Q: The target is small ribosomal subunit protein uS17 from Acidithiobacillus ferrooxidans, or possibly one domain of it: MTEAKNPRSLVGTVVSNLMDKSIVVNVERRIQHPLYKKYIRRSKKFHAHDAENICHIGDIVKIEECRPLSKTKSWRLVSVLAEGVIEGDNA

The starting design is a 64-residue minibinder: HHESPAARARRFEAYNDMAVLYWLLYERRGSPRYRRMSERMYEILFTEFPKEFAARLAAEAAEQ

The two are predicted to dock like this:
Amino acid sequence: MTEAKNPRSLVGTVVSNLMDKSIVVNVERRIQHPLYKKYIRRSKKFHAHDAENICHIGDIVKIEECRPLSKTKSWRLVSVLAEGVIEGDNA
Amino acid sequence: HHESPAARARRFEAYNDMAVLYWLLYERRGSPRYRRMSERMYEILFTEFPKEFAARLAAEAAEQ
Repeated sequence: MTEAKNPRSLVGTVVSNLMDKSIVVNVERRIQHPLYKKYIRRSKKFHAHDAENICHIGDIVKIEECRPLSKTKSWRLVSVLAEGVIEGDNA
Repeated sequence: HHESPAARARRFEAYNDMAVLYWLLYERRGSPRYRRMSERMYEILFTEFPKEFAARLAAEAAEQ
């Protein structure tokens, strides 16, 4: 049986662009649970493909899980949602 | 006309993305508007997409 065809997407911050055409994205969530008033906070790093090397550290990006073209799972850059400190004029 | 399941799924994903994005923008800019936008997106997720959102949070928690 085939299963879900909807790739998961994640929003996070680029923390490394050391490897050519590759980025490391820190994905975290912070919400306050409405019943318990408790913050749900998770953080995990994902490796994604940035084919044109457009990302810089600090950029907020969207990535998507894609079908493995290799034998390992992979993520792919969808878009840069906000540019980081390098393009910011504060600080 | 009724909304298709695919269109509903796209709306869920958009609100889910915006909830996270607006919080990150709040952390950078400090503007309370971004915090309120993030909280509003979470309100929509909780009230209009409760099953989808609960499943997403559970899957993320079980990732580790």

Where do they meet?

A: Mostly on the target's strands. Binder helix 1 lays V20, L21 and L24 across a patch that includes target V11, G12 and I60, with polar contacts to target S9, R29 and K62 alongside. Helix 2 meets target I31 and P34, and helix 3 meets target R29 and I31. All structures and outcomes here are computed predictions, not laboratory measurements.

Q: What comes of mutating the binder from A to K at position 9, N to W at 16 and L to I at 57?

A: Predicted binding is greatly reduced. In the starting binder, A9 grazes target N6, N16 hydrogen-bonds to target R29, and L57 rests against target R29 and I31. The variant cannot be placed reliably on the target, and no one mutation can be singled out.

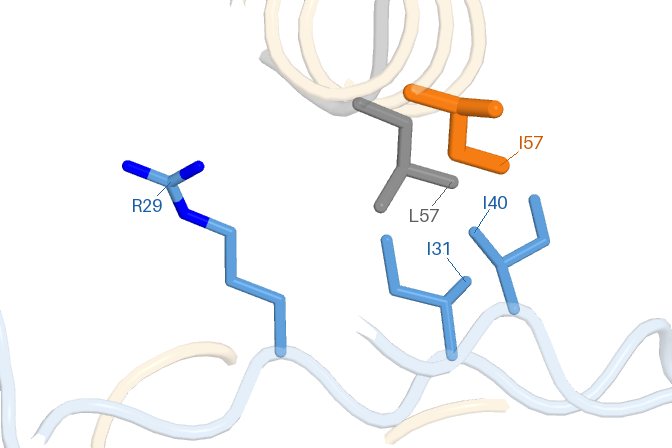
L to I at position 57, with the old side chain gray, the new one orange, and target R29, I31 and I40 blue. Only one of the repeated predictions is pictured each time, with dashes for its possible hydrogen bonds; some don't hold up in repeat predictions, and the text doesn't count them.

Q: What about D to Y at position 17, L to I at 24 and E to D at 60?

A: This variant is far inferior to the start by the score. Binder D17 and E60 normally form salt bridges with target K62 and R29 respectively, while binder L24 covers target G12 and I60. Removing one acid and shortening the other could cost both bridges, but the new arrangement is too uncertain to tell.

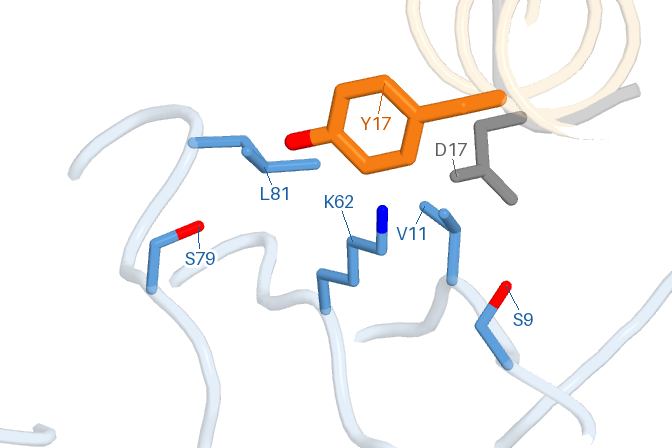
D to Y at position 17, overlaid on the earlier pose, with target S9, V11 and K62.

Q: And E to Q at position 13 alone?

A: It is predicted to impair binding severely. Binder E13, in helix 1, hydrogen-bonds to target S9, and with glutamine no dependable complex emerges. Glutamine is similar in size and can still hydrogen-bond, which suggests that the negative charge matters against this basic site.

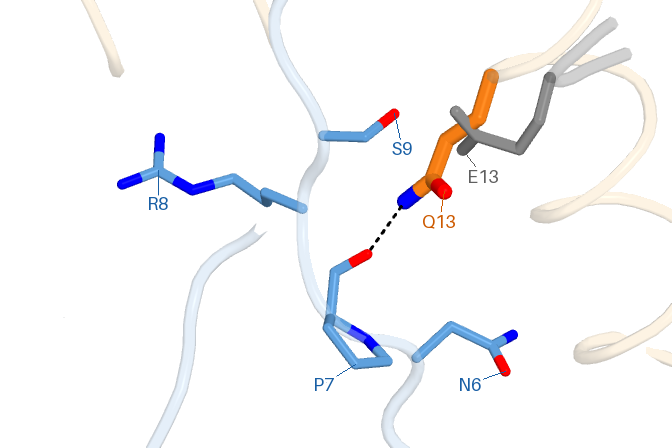
E to Q at position 13, with target N6, P7, R8 and S9.

Q: How does E to T at position 13 fare with F to Y at 53 and E to Y at 63?

A: Predicted binding is reduced. Besides removing the acid at 13, this alters binder F53, which only brushes target R29 and I31, and binder E63, a loop residue lying against target K44. The binder's placement becomes doubtful, and the contacts do not explain why the loss is milder than with glutamine at 13.

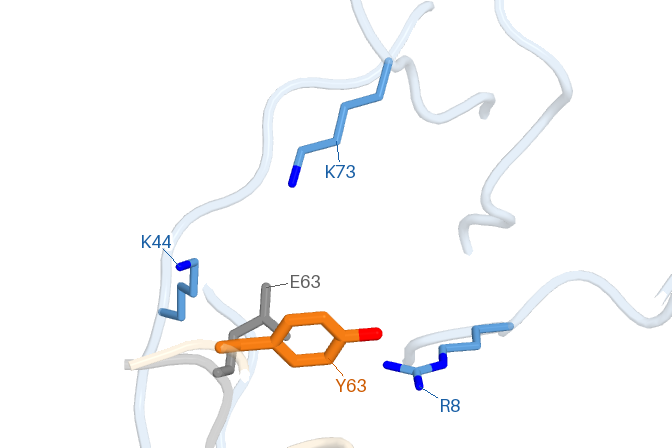
E to Y at position 63, overlaid on the earlier pose, with target R8, K44 and K73.

Q: What of E to R at position 13, L to A at 57 and A to I at 59?

A: Together they are predicted to be highly damaging, leaving no well-defined binding mode. The binder's charge at 13 reverses, position 57 loses most of the side chain that meets target R29 and I31, and position 59 grows beside target R8. Any of these could contribute.

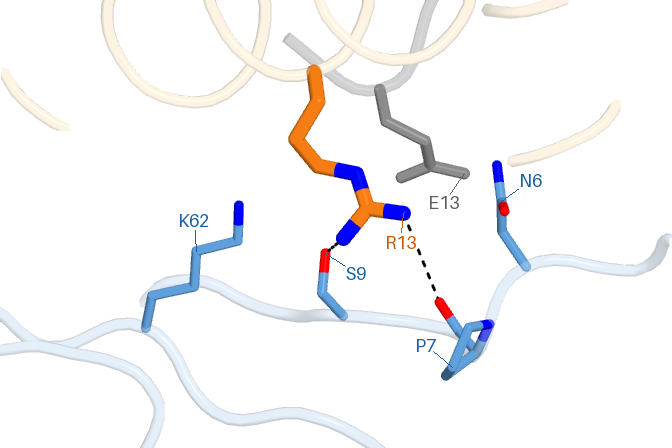
E to R at position 13, with target N6, P7, S9 and K62.

Q: What happens with D to W at position 17, L to V at 21 and Y to Q at 42?

A: Predicted binding falls steeply. Binder D17 touches target S9, V11 and K62, binder L21 lies on target I60 and L81, and binder Y42 leans on target I31. The variant gives up an acid and trims two hydrophobic contacts, which may be why it cannot be positioned with confidence.

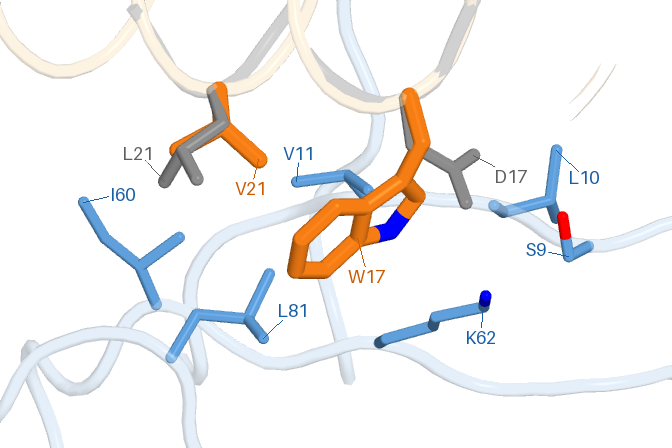
D to W at position 17 and L to V at 21, overlaid on the earlier pose, with target V11, I60, K62 and L81.

Q: What does E to D at position 39 do?

A: Predicted binding drops sharply, and the binder has no settled position. Binder E39, in helix 2, makes no consistent target contact in the starting design, so contacts do not explain this. One possibility is that aspartate, a poorer helix former, unsettles the fold.

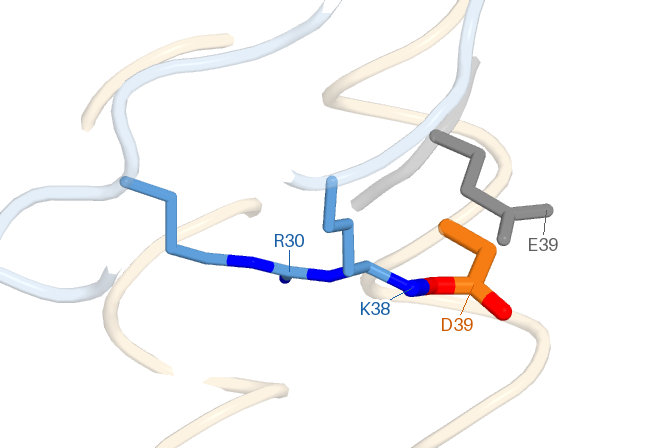
E to D at position 39, with target R30 and K38.

Q: How about D to V at position 17, W to K at 23 and A to W at 59?

A: By the score it is much inferior, and its placement is unclear. Valine cannot keep binder D17's salt bridge to target K62. Binder W23 lies against target R30, where a lysine might be repelled, and tryptophan at 59 adds bulk near target R8. Their effects cannot be separated.

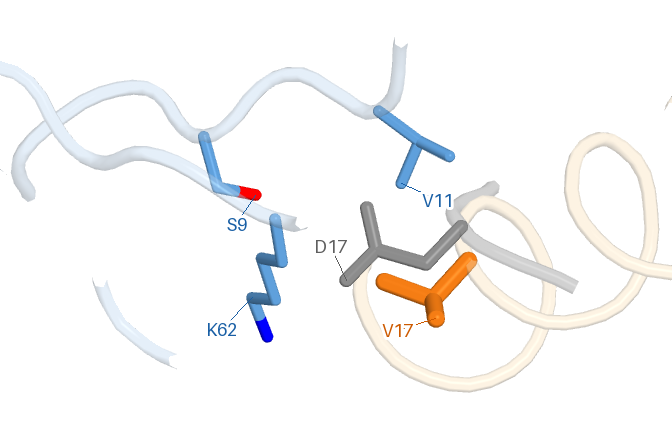
D to V at position 17, overlaid on the earlier pose, with target S9, V11 and K62.

Q: And E to R at position 13 by itself?

A: That is predicted to be very damaging, with no reliable complex. It replaces the acid that hydrogen-bonds to target S9 with a positive charge near target R8. Glutamine also does poorly here, so losing the acid seems a sufficient explanation, even without repulsion.

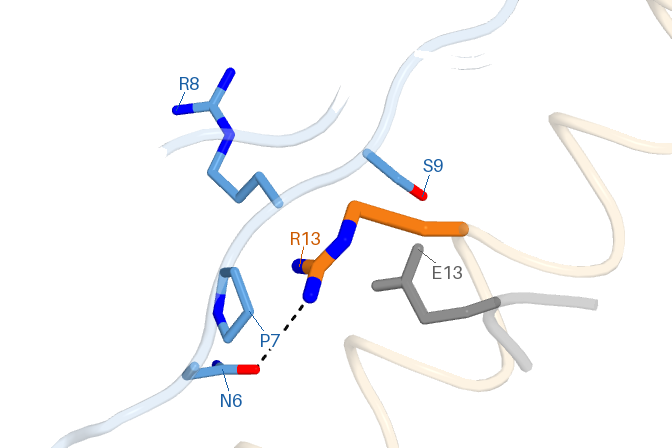
E to R at position 13, with target N6, P7, R8 and S9.

Q: What comes of A to G at position 14, E to D at 52 and R to Q at 56?

A: Predicted binding is greatly improved, and this becomes the best design so far, with all three mutations carried forward. Binder positions 14 and 52 have no consistent target contact before or after. In helix 3, R56 only skims target S9 and R29, whereas Q56 hydrogen-bonds to the backbone of target S9.

Elsewhere, binder E13 trades its hydrogen bond to target S9 for a salt bridge with target K62, and binder E63 gains a hydrogen bond to target W75. Removing a positive charge near target R29 plausibly helps the binder settle, but no variant isolates that mutation.

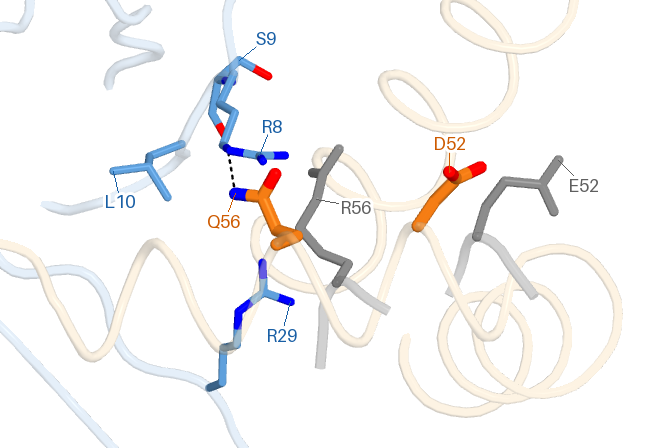
R to Q at position 56 and E to D at 52, with target R8, S9, L10 and R29.

Q: On that design, what about E to L at position 13, W to E at 23 and L to D at 57?

A: The combination is predicted to impair binding heavily, and the resulting geometry is uncertain. Leucine cannot form binder E13's salt bridge with target K62. Binder W23 and L57 rest on target R30 and R29, so acids might look like natural replacements, but they offer less surface for packing. Any charge attraction fails to rescue this variant.

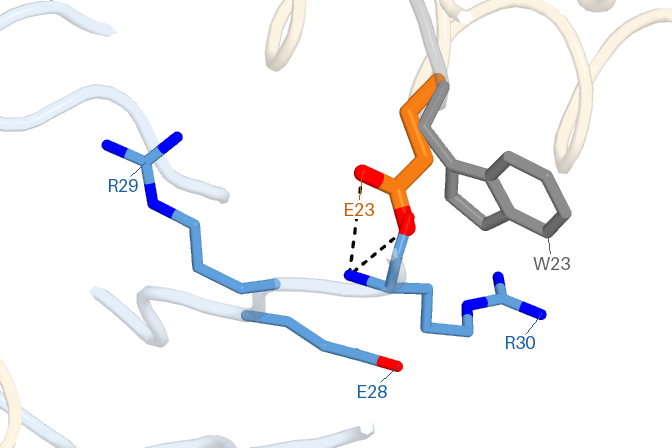
W to E at position 23, with target E28, R29 and R30.

Q: And W to R at position 23, L to K at 24 and E to R at 27?

A: This is far inferior by the score, with no clear binding mode. Binder E27 sits near the like-charged target E28, so reversing it seems attractive. However, the variant also puts arginine beside target R30 and lysine where binder L24 covers target G12 and I60. Those costs may hide any benefit.

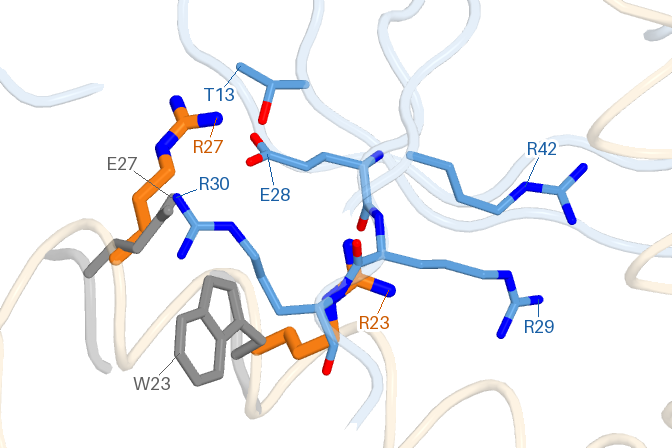
W to R at position 23 and E to R at 27, overlaid on the earlier pose, with target E28, R29 and R30.

Q: What does L to E at position 24 do alone?

A: Predicted binding is much reduced, and the binder can no longer be placed dependably. Target G12 and I60 offer binder L24 an uncharged surface with nothing to balance an acid. Together with the lysine variant, this suggests that the position needs a hydrophobic side chain.

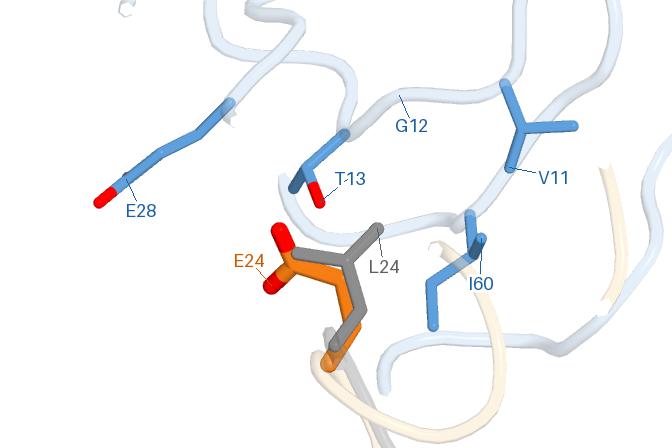
L to E at position 24, with target V11, G12, E28 and I60.

Q: How does N to W at position 16 fare alone?

A: It is predicted to be severely damaging. Binder N16, in helix 1, hydrogen-bonds to target R29. Tryptophan lacks asparagine's side-chain oxygen and is much larger, so lost bonding and crowding are both plausible, though the variant's structure is too uncertain to show either.

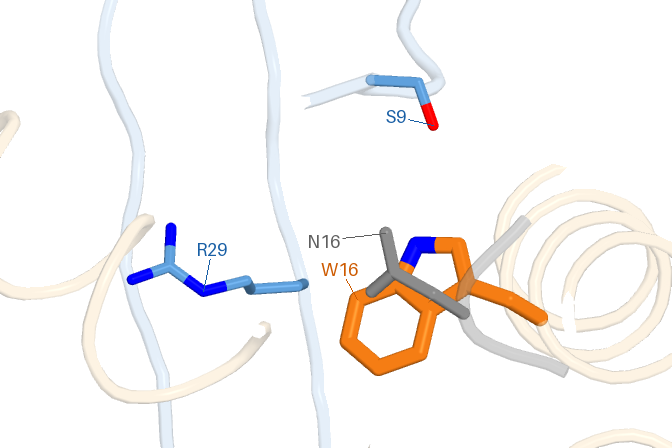
N to W at position 16, with target S9 and R29.

Q: What about V to S at position 20?

A: It is predicted to improve binding and is kept in the best design so far. Binder V20, in helix 1, touches target V11 and R29, while serine touches only V11. Meanwhile, binder E39 gains a hydrogen bond to target Y39, and binder L57 regains contact with target I31. A smaller, polar residue may give target R29 room and let the other helices fit more closely.

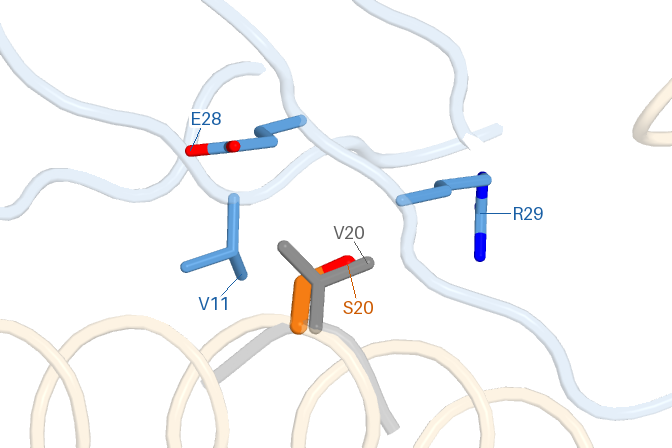
V to S at position 20, with target V11, E28 and R29.

Q: From there, what happens with E to W at position 13, A to D at 59 and E to W at 60?

A: Predicted binding is greatly reduced. Binder W13 rests on target R8, and binder W60 spreads over target V27, R29, R42, S43, K44 and F46, but the salt bridges from these positions to target K62 and R29 are gone. Binder position 59 also loses touch with target R8.

Although binder F53 and Q56 gain contacts with target I31 and R29, binder N16, D17 and L21 each lose one, with target S9, K62 and I60 respectively. Added aromatic packing apparently cannot make up for charge pairing and a well-seated helix 1.

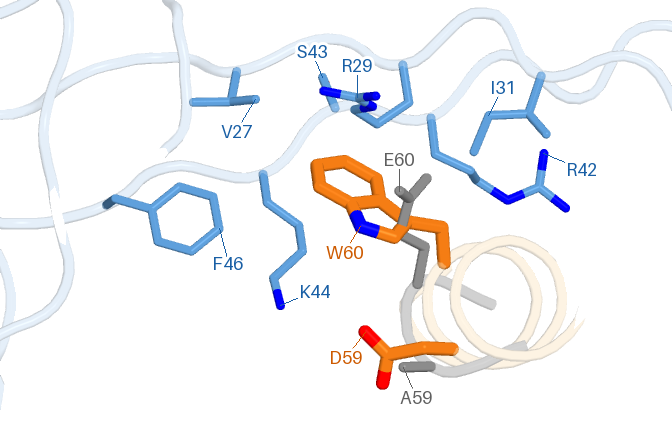
E to W at position 60 and A to D at 59, with the old binder overlaid on the new pose, beside target R29, R42, K44 and F46.

Q: And N to R at position 16?

A: The score rates it far inferior, and no trustworthy placement results. Binder N16 now hydrogen-bonds to both target R29 and the backbone of target S9. Arginine brings length and a like charge next to R29. As tryptophan also does badly, the site seems to suit a compact polar residue.

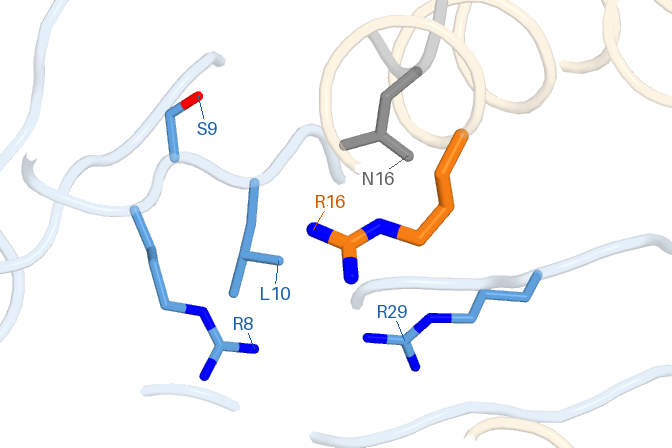
N to R at position 16, with target R8, S9, L10 and R29.

Q: What does E to M at position 63 do?

A: It is predicted to impair binding. In the binder's terminal loop, methionine keeps the backbone hydrogen bond to target K44 and still lies against target W75, but it loses the hydrogen bond to W75 and touches target E65 instead of target F46. The bonds from binder N16 to the target S9 backbone and from binder E39 to target Y39 also disappear. Glutamate's polar tip may help hold the wider interface in place.

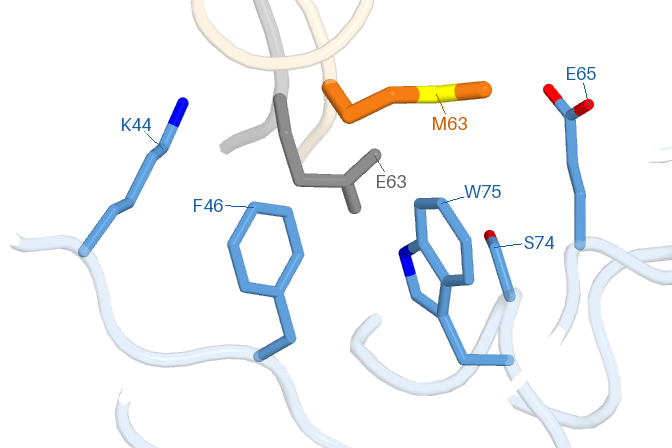
E to M at position 63, with target K44, F46, E65 and W75.

Q: How about D to Q at position 17, E to R at 27 and F to R at 46?

A: These are predicted to be highly damaging, leaving the complex ill-defined. Binder D17 pairs with target K62, binder E27 sits near target E28, and binder F46, in helix 2, covers target I31, H33 and P34. All three mutations make the binder more positive, which probably suits this basic surface poorly, but none can be blamed alone.

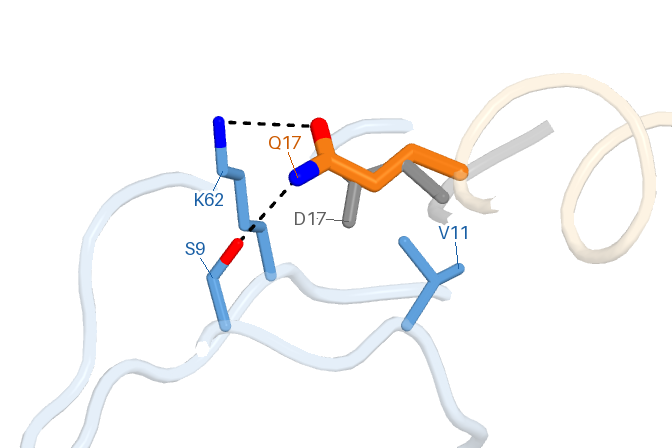
D to Q at position 17, with target S9, V11 and K62.

Q: Which design is best overall?

A: The one combining A to G at position 14, V to S at 20, E to D at 52 and R to Q at 56. It is far superior to the start by the score, and its interface is predicted with confidence. Its sequence is: HHESPAARARRFEGYNDMASLYWLLYERRGSPRYRRMSERMYEILFTEFPKDFAAQLAAEAAEQ

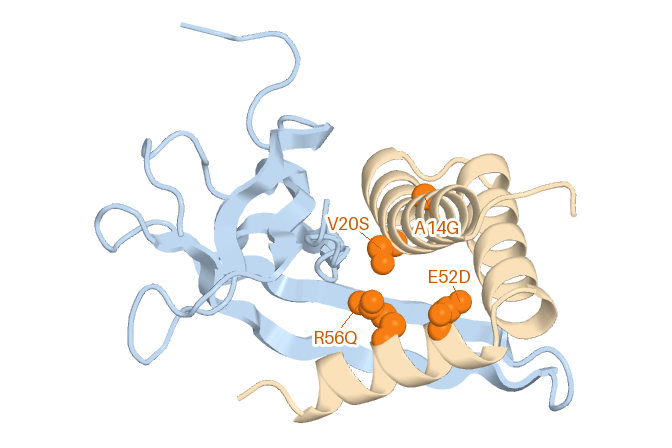
The final complex, with the target pale blue, the binder pale orange, and the side chains that differ from the start as orange spheres.

Q: What does this target want from a binder?

A: The predictions favor acids facing its basic residues: binder E13 and D17 toward target K62, and binder E60 toward target R29. The evidence is clearest at 13, since 17 and 60 change only alongside other positions. They also favor hydrophobic cover, especially binder L24 over target G12 and I60. Binder L21, W23, Y42, F46 and L57 supply further packing, though none is tested alone.

Among the binder's other polar positions, the predictions prefer compact asparagine at 16, serine over valine at 20, and glutamate at 63 to hydrogen-bond with target W75. Glutamine at 56, reaching the target S9 backbone, is favored as part of a group of mutations. They disfavor losing the interface acids, adding positive charge near the target's arginines, enlarging position 16 and charging position 24. Even shortening binder E39 to aspartate is predicted to be costly, so a residue with no apparent contact is not necessarily free to change.